The target is a thioesterase domain-containing protein from Pseudomonadota. Its binding site lies mostly on beta strands and their neighboring loops, where hydrophobic side chains sit among polar and charged ones.

Target sequence: MSETGPTKDDGRGAFSTAGPGAAGKTGLELMRGGIGADMSGRPGIGRSLNFWLAEVDDGRVVFEGEPGKESLNPLGIIHGGWMLTIIDSACGCATMTALEAGIGYTTLETKVNMVRAIQPNSGVYRCEGVLLARGRQIITSEAKVIGPDGKLYAHGTSTCMVLRPKS

The starting design is an 84-residue minibinder: SNLRIEQSSEVIVEDLDVLIVDYDIFDADDDDLVYQVKVVDDAEDGTIYVIIRPLNDDDGGEVGVLEVDTYNEEKILRLVAELR

The two are predicted to dock like this:
């Protein structure tokens, strides 16, 4: 009774915002369309971790987030992985803003230094990602997590590869 | 002041000809970690990026980015010294 098999779409293209489904929009245009949205309508790490895109400019994004009890570590403070994830997202989305229509990227590495632990119920955090270099194949970026108290909680850098058709 | 450099990690992306190396830079007198440096060597494009983060600033410091033709630990130390 099995009808047709599942499609070959494994969901990776859906998370990239790059590729043919982008309807000819640049990466900056796509990212600007996501401001204030939790990217709802499909699964995503921001929905799971309660952070969202708040600001988008060419080479710069800001995520905001309020980590909840789902992000607690066994000791009852916010898991450091929450900050790793929001930093990685900010760096990747900043990279996306620099890409032409139909061009995607992949993250090669992200490195994060944890400075302060986030306590539960401590408010909204901001993560600003900015581009450092915009090479043809390599885009580098940094991001910082700033708390509602104005203090630095974490900072990181990331290296992304632009995915271009081979010549 | 005297600085000491140590490689802390290396990522090789062989199918893309990209090498990413992290260095820690210490004050040689007190062994405080004072800079982190990331080198991104894109052999296909012929571009090397040196990304320098000073760590002595409560706000995470201002990251410097340089494009270079070659690199080694001695050159990285000189680049860091020039940014001070």
């Amino acid at each position: 009774m099995s009808e047709t098999g599942p499609t070959k779409d494994d969901g990776r293209g859906a998370f990239s915002t790059a590729g043919p489904g982008a309807a000819g929009k640049t990466g900056l245009e796509l990212m600007r369309g996501g401001i204030g949205a939790d990217m709802s309508g499909r699964p995503g790490i921001g929905r799971s971790l309660n952070f969202w895109l708040a600001e988008v400019d060419d080479g710069r994004v800001v995520f905001e987030g309020e980590p909840g009890k789902e992000s607690l570590n066994p000791l009852g403070i916010i898991h450091g992985g929450w900050m790793l994830t929001i930093i990685d997202s900010a760096c990747g989305c900043a990279t996306m803003t620099a890409l032409e229509a139909g061009i995607g990227y992949t993250t090669l590495e992200t490195k994060v230094n944890m400075v302060r632990a986030i306590q539960p119920n401590s408010g909204v955090y901001r993560c600003e990602g900015v581009l450092l270099a915009r090479g043809r194949q390599i885009i580098t970026s940094e991001a910082k997590v700033i708390g509602p108290d104005g203090k630095l909680y974490a900072h990181g850098t990331s290296t992304c590869m632009v995915l271009r058709p081979k010549s | 002041s005297n600085l000491r450099i140590e490689q802390s990690s290396e990522v090789i992306v062989e199918d893309l000809d990209v090498l990413i190396v992290d260095y820690d830079i210490f004050d040689a007198d007190d062994d405080d970690l004072v800079y982190q440096v990331k080198v991104v060597d894109d052999a296909e494009d012929g571009t090397i990026y040196v990304i320098i983060r000073p760590l002595n600033d409560d706000d995470g410091g201002e990251v410097g980015v340089l494009e270079v033709d070659t690199y080694n630990e001695e050159k990285i130390l000189r680049l860091v010294a020039e940014l001070r």

The structures here are modeled, so read every effect on binding as a prediction, not a measurement. Each step mutates the best binder so far, called the parent.

In which direction does mutating binder glutamate 44 to lysine push predicted binding? Downward, so the parent stays. The loop glutamate only grazes target Gln137, while lysine rests against it. That closer contact does not explain the loss.

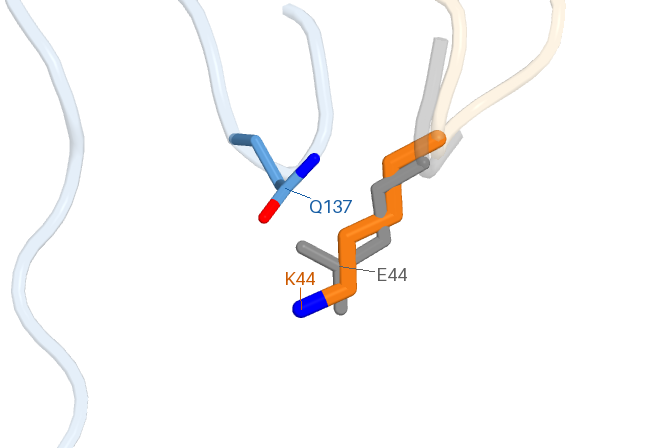
Glutamate 44 to lysine beside target Gln137, with the old side chain gray, the new one orange and target residues blue. These views use one predicted model apiece and draw its polar contacts as dashes; the description keeps to bonds found in a majority of the models.

Do isoleucine 20 to phenylalanine and lysine 38 to asparagine together improve or spoil predicted binding? They spoil it badly and are dropped. On the second strand, Phe20 keeps isoleucine's contacts with target Leu108 and Thr159 but loses Glu109. On the third, the short, neutral Asn38 gives up lysine's salt bridge to Glu109 and only brushes target Lys111. Binder contacts with Leu108, Asn113 and His155 also vanish elsewhere. Added bulk, lost charge pairing or both could be responsible.

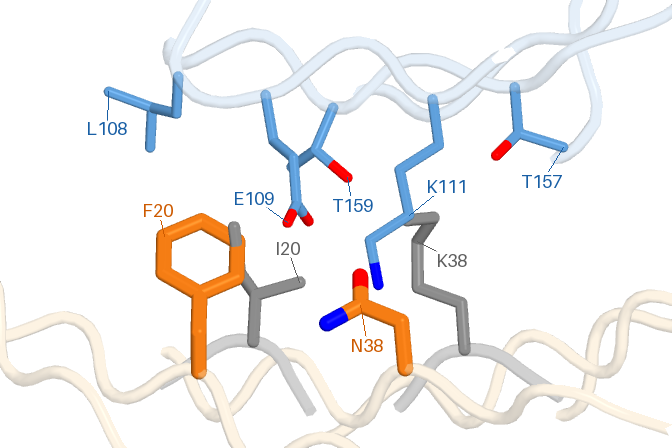
Isoleucine 20 to phenylalanine and lysine 38 to asparagine, with target Leu108, Glu109, Lys111, Thr157 and Thr159.

Were the binder to carry aspartate 58 to lysine, how would it fare? Likely on par with the parent, which stays. Either loop residue hardly reaches target Leu152, so the reversed charge probably has little to act on.

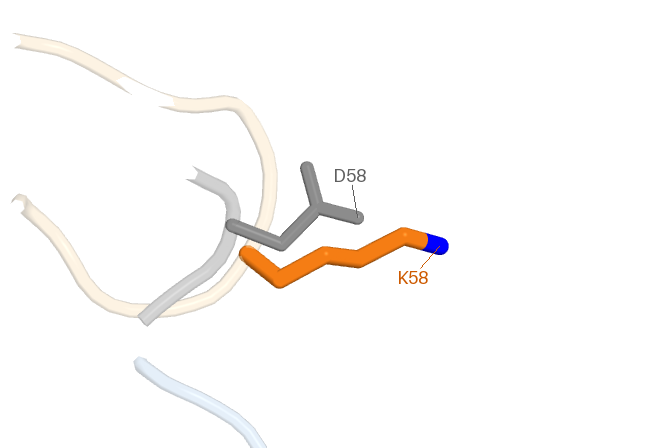
Aspartate 58 to lysine, with no target residue near enough to draw.

What is the expected outcome of valine 13 to phenylalanine? Likely improved binding, and this becomes the parent. Both first-strand residues lie against target Leu108, but the larger ring may cover that hydrophobic side chain more fully. The gain comes despite binder Asp22 losing its salt bridge to target Lys111.

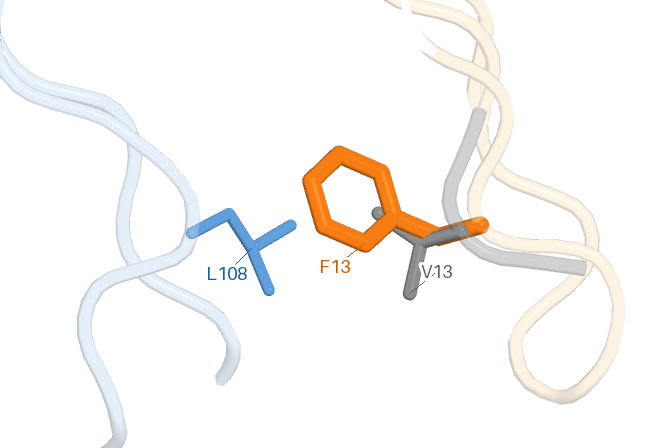
Valine 13 to phenylalanine beside target Leu108.

Which way do leucine 16 to isoleucine and valine 40 to tyrosine move predicted binding? Sharply downward, so neither is kept. In the parent, the loop residue Leu16 touches target Met161, and Val40 on the third strand sits against target Ile138 and Thr159. The variant cannot be placed reliably on the target, so its contacts are unknown. Tyrosine may be too large for valine's place, though this step cannot separate the mutations.

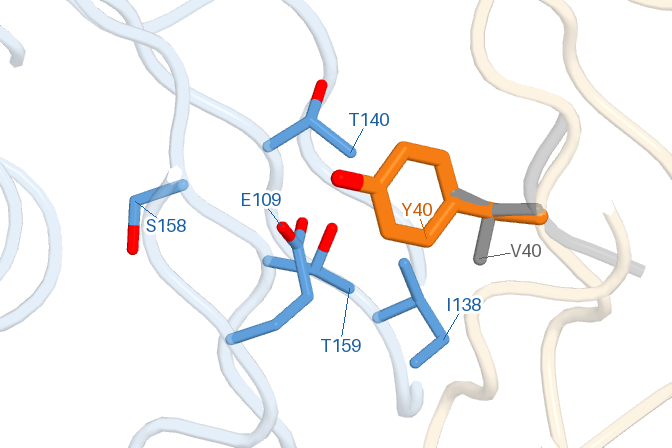
Valine 40 to tyrosine, overlaid on the parent's pose, with target Glu109, Ile138, Thr140, Ser158 and Thr159.

Does glutamate 44 to arginine tend to help or hurt predicted binding? It seems to do neither and is not kept. Both side chains lean on target Gln137. Since arginine is tolerated, positive charge alone is an unlikely explanation for lysine's result in the earlier parent.

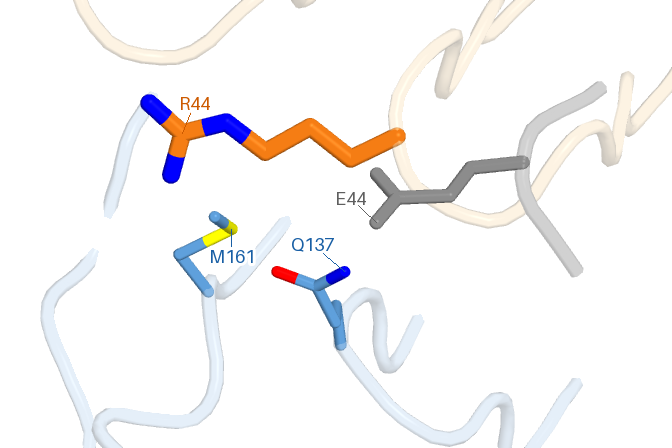
Glutamate 44 to arginine, with target Gln137 and Met161.

How would the binder fare with leucine 16 to isoleucine alone? Likely better than the parent, which it replaces. Isoleucine keeps target Met161, reaches Leu108 and forms a backbone hydrogen bond to Gln137. Binder Asp45 also bonds to the Gln137 backbone, although Ile20 loses target Leu108 and Val40 loses Ile138. Branching nearer the backbone may seat this loop better. The result also points to Tyr40 as the trouble in the earlier pair.

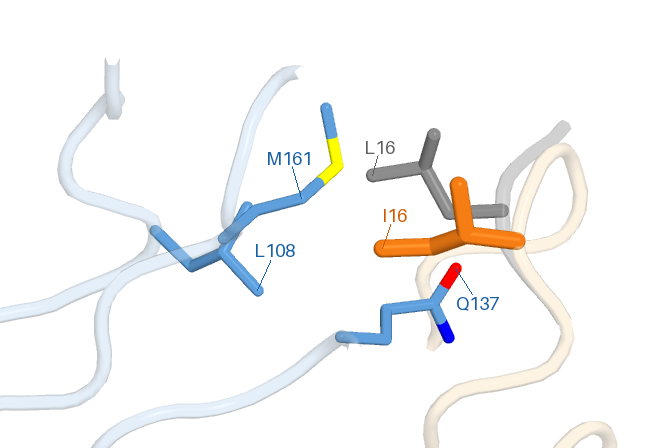
Leucine 16 to isoleucine, with target Leu108, Gln137 and Met161.

What should we expect from aspartate 22 to histidine? Binding likely comparable to that of the parent, which stays. The second-strand aspartate only skims target Lys111, whereas histidine contacts both Lys111 and Glu109 and hydrogen-bonds to the latter. Binder Lys38 gains bonds to target Thr157 and Thr159 but loses its packing against Glu109. These changes may roughly cancel.

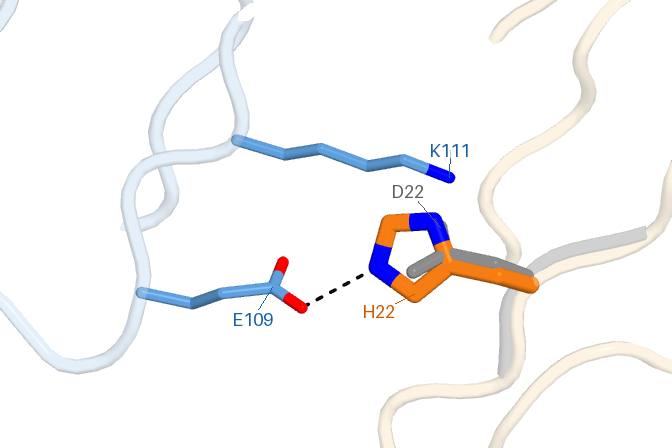
Aspartate 22 to histidine, with target Glu109 and Lys111.

In which direction does valine 63 to threonine push predicted binding? Nowhere much, so valine stays. This loop position touches target Leu132 and Glu142. The similarly shaped threonine keeps Leu132 and hydrogen-bonds to Glu142, while binder Arg53 shifts its packing from target His155 to Thr157. The new bond may only repay the cost of taking a hydroxyl out of water.

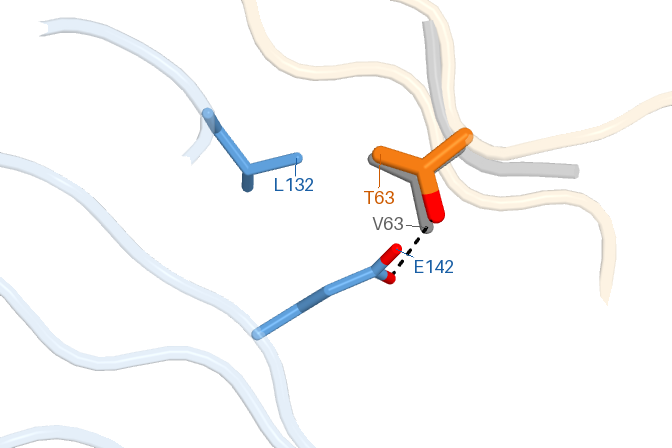
Valine 63 to threonine, with target Leu132 and Glu142.

Does aspartate 59 to asparagine improve or spoil predicted binding? Apparently neither, and the parent stays. Both loop residues make a backbone hydrogen bond with target Lys144, an interaction that should not need a charged side chain.

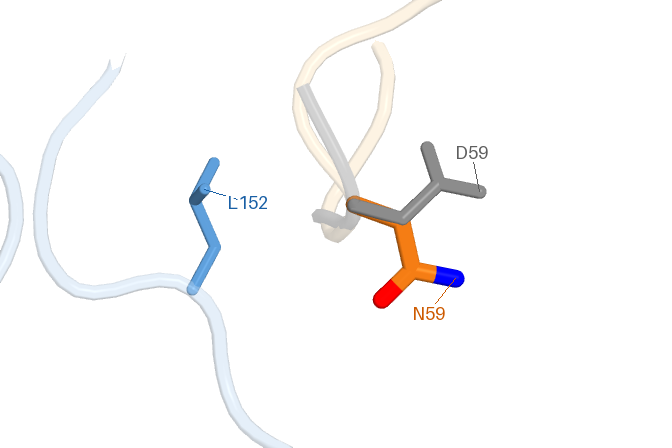
Aspartate 59 to asparagine near target Leu152.

Were the binder to carry glutamine 7 to glutamate, how would it compare? Likely level with the parent, so it is set aside. Neither first-strand residue makes lasting contact with the target, which probably leaves the added charge facing solvent.

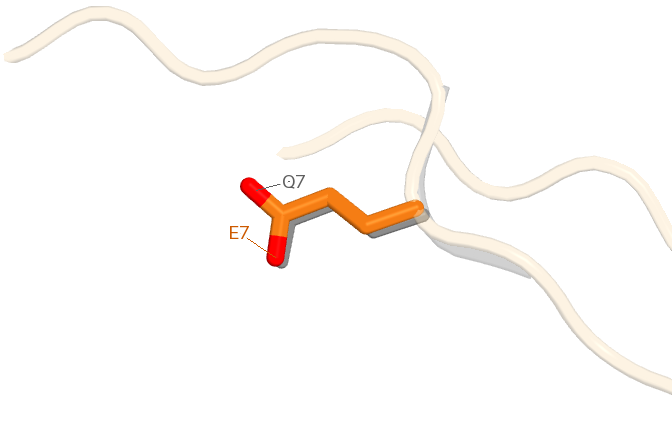
Glutamine 7 to glutamate, with no target residue within drawing range.

What is the expected outcome of aspartate 24 to asparagine with glutamine 36 to arginine? Likely impaired binding, and both are dropped. Position 24, on the second strand, stays clear of the target either way. Arg36, on the third, keeps glutamine's hydrogen bond to target Asn113, and binder Arg53 gains one to the same residue. The pair makes the binder less negative, but the contacts do not account for the decline.

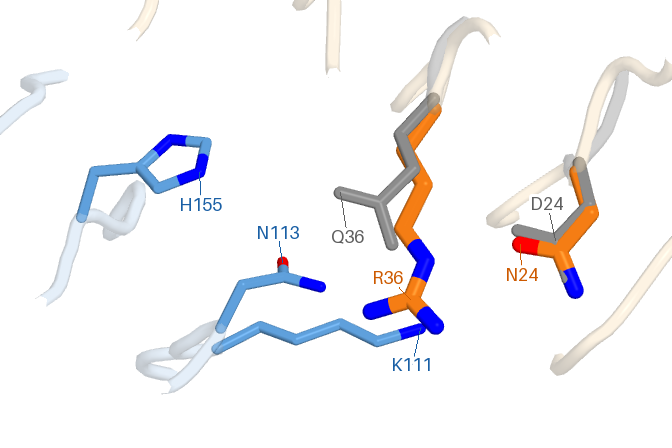
Glutamine 36 to arginine and aspartate 24 to asparagine, with target Lys111, Asn113 and His155.

Which way do aspartate 45 to glutamate and arginine 53 to threonine push predicted binding? Upward, giving a new parent. The longer loop residue Glu45 trades a hydrogen bond to the target's Gln137 backbone for contact with Arg136. On the fourth strand, Thr53 only grazes target His155 and Thr157. It gives up arginine's salt bridge to Glu142 and bond to His155, but removes a positive charge near target Lys144. Binder Ile20 regains Leu108, and Lys38 bonds to the side chain and backbone of Thr157. Less repulsion or better seating may contribute, though neither mutation can be credited alone.

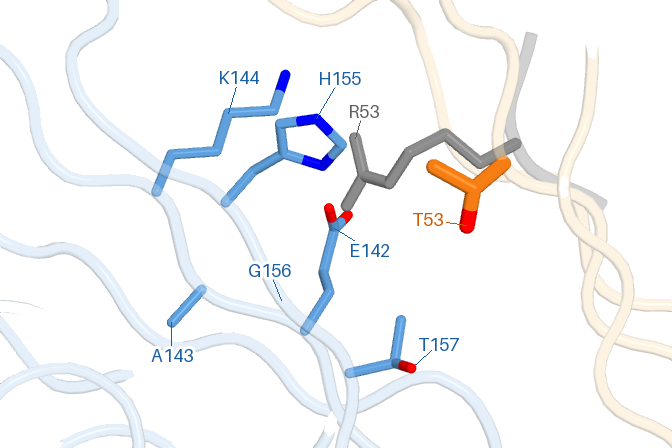
Arginine 53 to threonine, with target residues including Glu142, Lys144, His155 and Thr157.

Do glutamine 36 to arginine and glycine 60 to valine tend to help or hurt? They seem to leave predicted binding unchanged and are not kept. Arg36 retains the bond to target Asn113 and lies against it, but brings positive charge near target Lys111. The loop glycine scarcely meets target Leu152, whereas valine contacts both Leu152 and His155. Meanwhile binder Gly61 loses its backbone bond with Lys144, and Ile20 loses Leu108. Gains and losses plausibly balance.

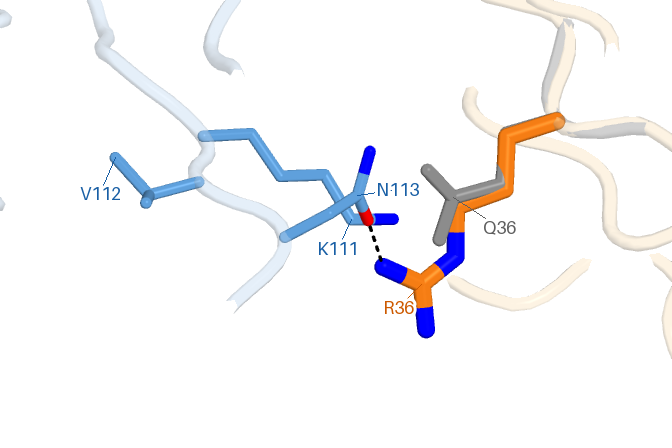
Glutamine 36 to arginine, with target Lys111, Val112 and Asn113.

How would the binder fare with valine 11 to asparagine and valine 63 to threonine? Likely on par with the parent, which stays. On the first strand, Asn11 hydrogen-bonds to target Glu109 where valine has no lasting contact. Thr63 again keeps Leu132 and bonds to Glu142. Binder Asp22 regains its salt bridge to Lys111 but nears the like-charged Glu109. Binder Ile20 loses Leu108, and Lys38 loses its Glu109 packing and its bond to the Thr157 backbone. The new polar contacts may merely replace the old ones.

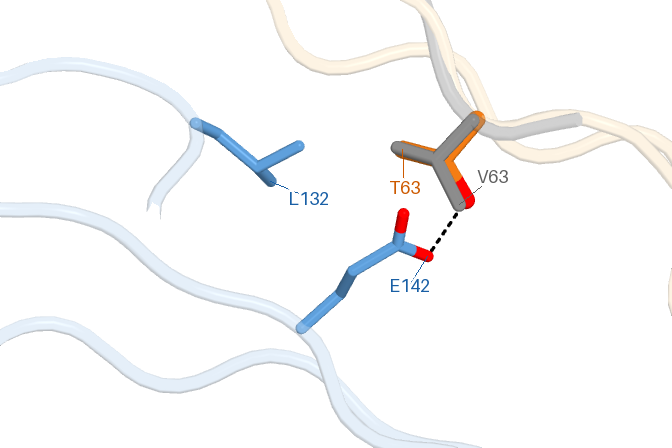
Valine 63 to threonine, with target Leu132 and Glu142.

The best design overall carries valine 13 to phenylalanine, leucine 16 to isoleucine, aspartate 45 to glutamate and arginine 53 to threonine. It is predicted to bind far better than the starting design, with a confidently modeled interface.

Final sequence: SNLRIEQSSEVIFEDIDVLIVDYDIFDADDDDLVYQVKVVDDAEEGTIYVIITPLNDDDGGEVGVLEVDTYNEEKILRLVAELR

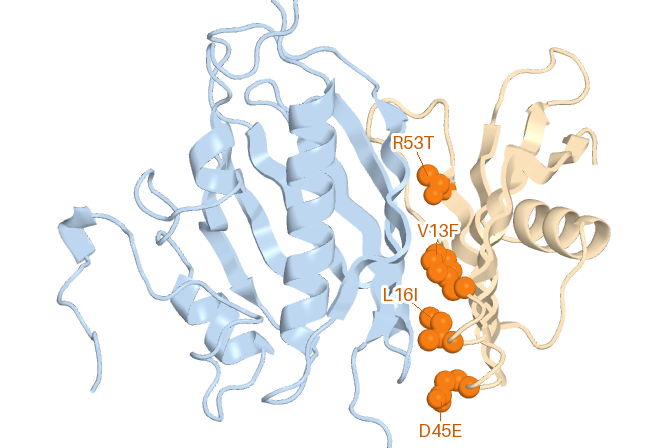
The final complex, with the target pale blue, the binder pale orange and the side chains that differ from the start as orange spheres.

What does this target want from a binder? The predictions favor well-fitted hydrophobic side chains around target Leu108 and Met161, supplied by binder Phe13, Ile16 and Ile20. Binder Val18, Val40, Tyr49, Ile51, Val63 and Val65 extend this cover across target Ile138, Thr159, Ala133, Thr140 and Leu132, with threonine also tolerated at 63. The favored polar arrangement has binder Lys38 pairing with target Glu109 and Thr157, Gln36 bonding to Asn113, Asp42 bonding to Gln137 and the Gly61 backbone meeting Lys144. Binder Glu45 beside target Arg136 and a small, neutral Thr53 are favored as a pair.

The predictions argue against tyrosine at binder position 40, lysine at 44, Phe20 combined with Asn38, and Asn24 combined with Arg36. Charge changes at 7, 58 and 59 offer little, and an extra hydrogen bond does not by itself improve predicted binding.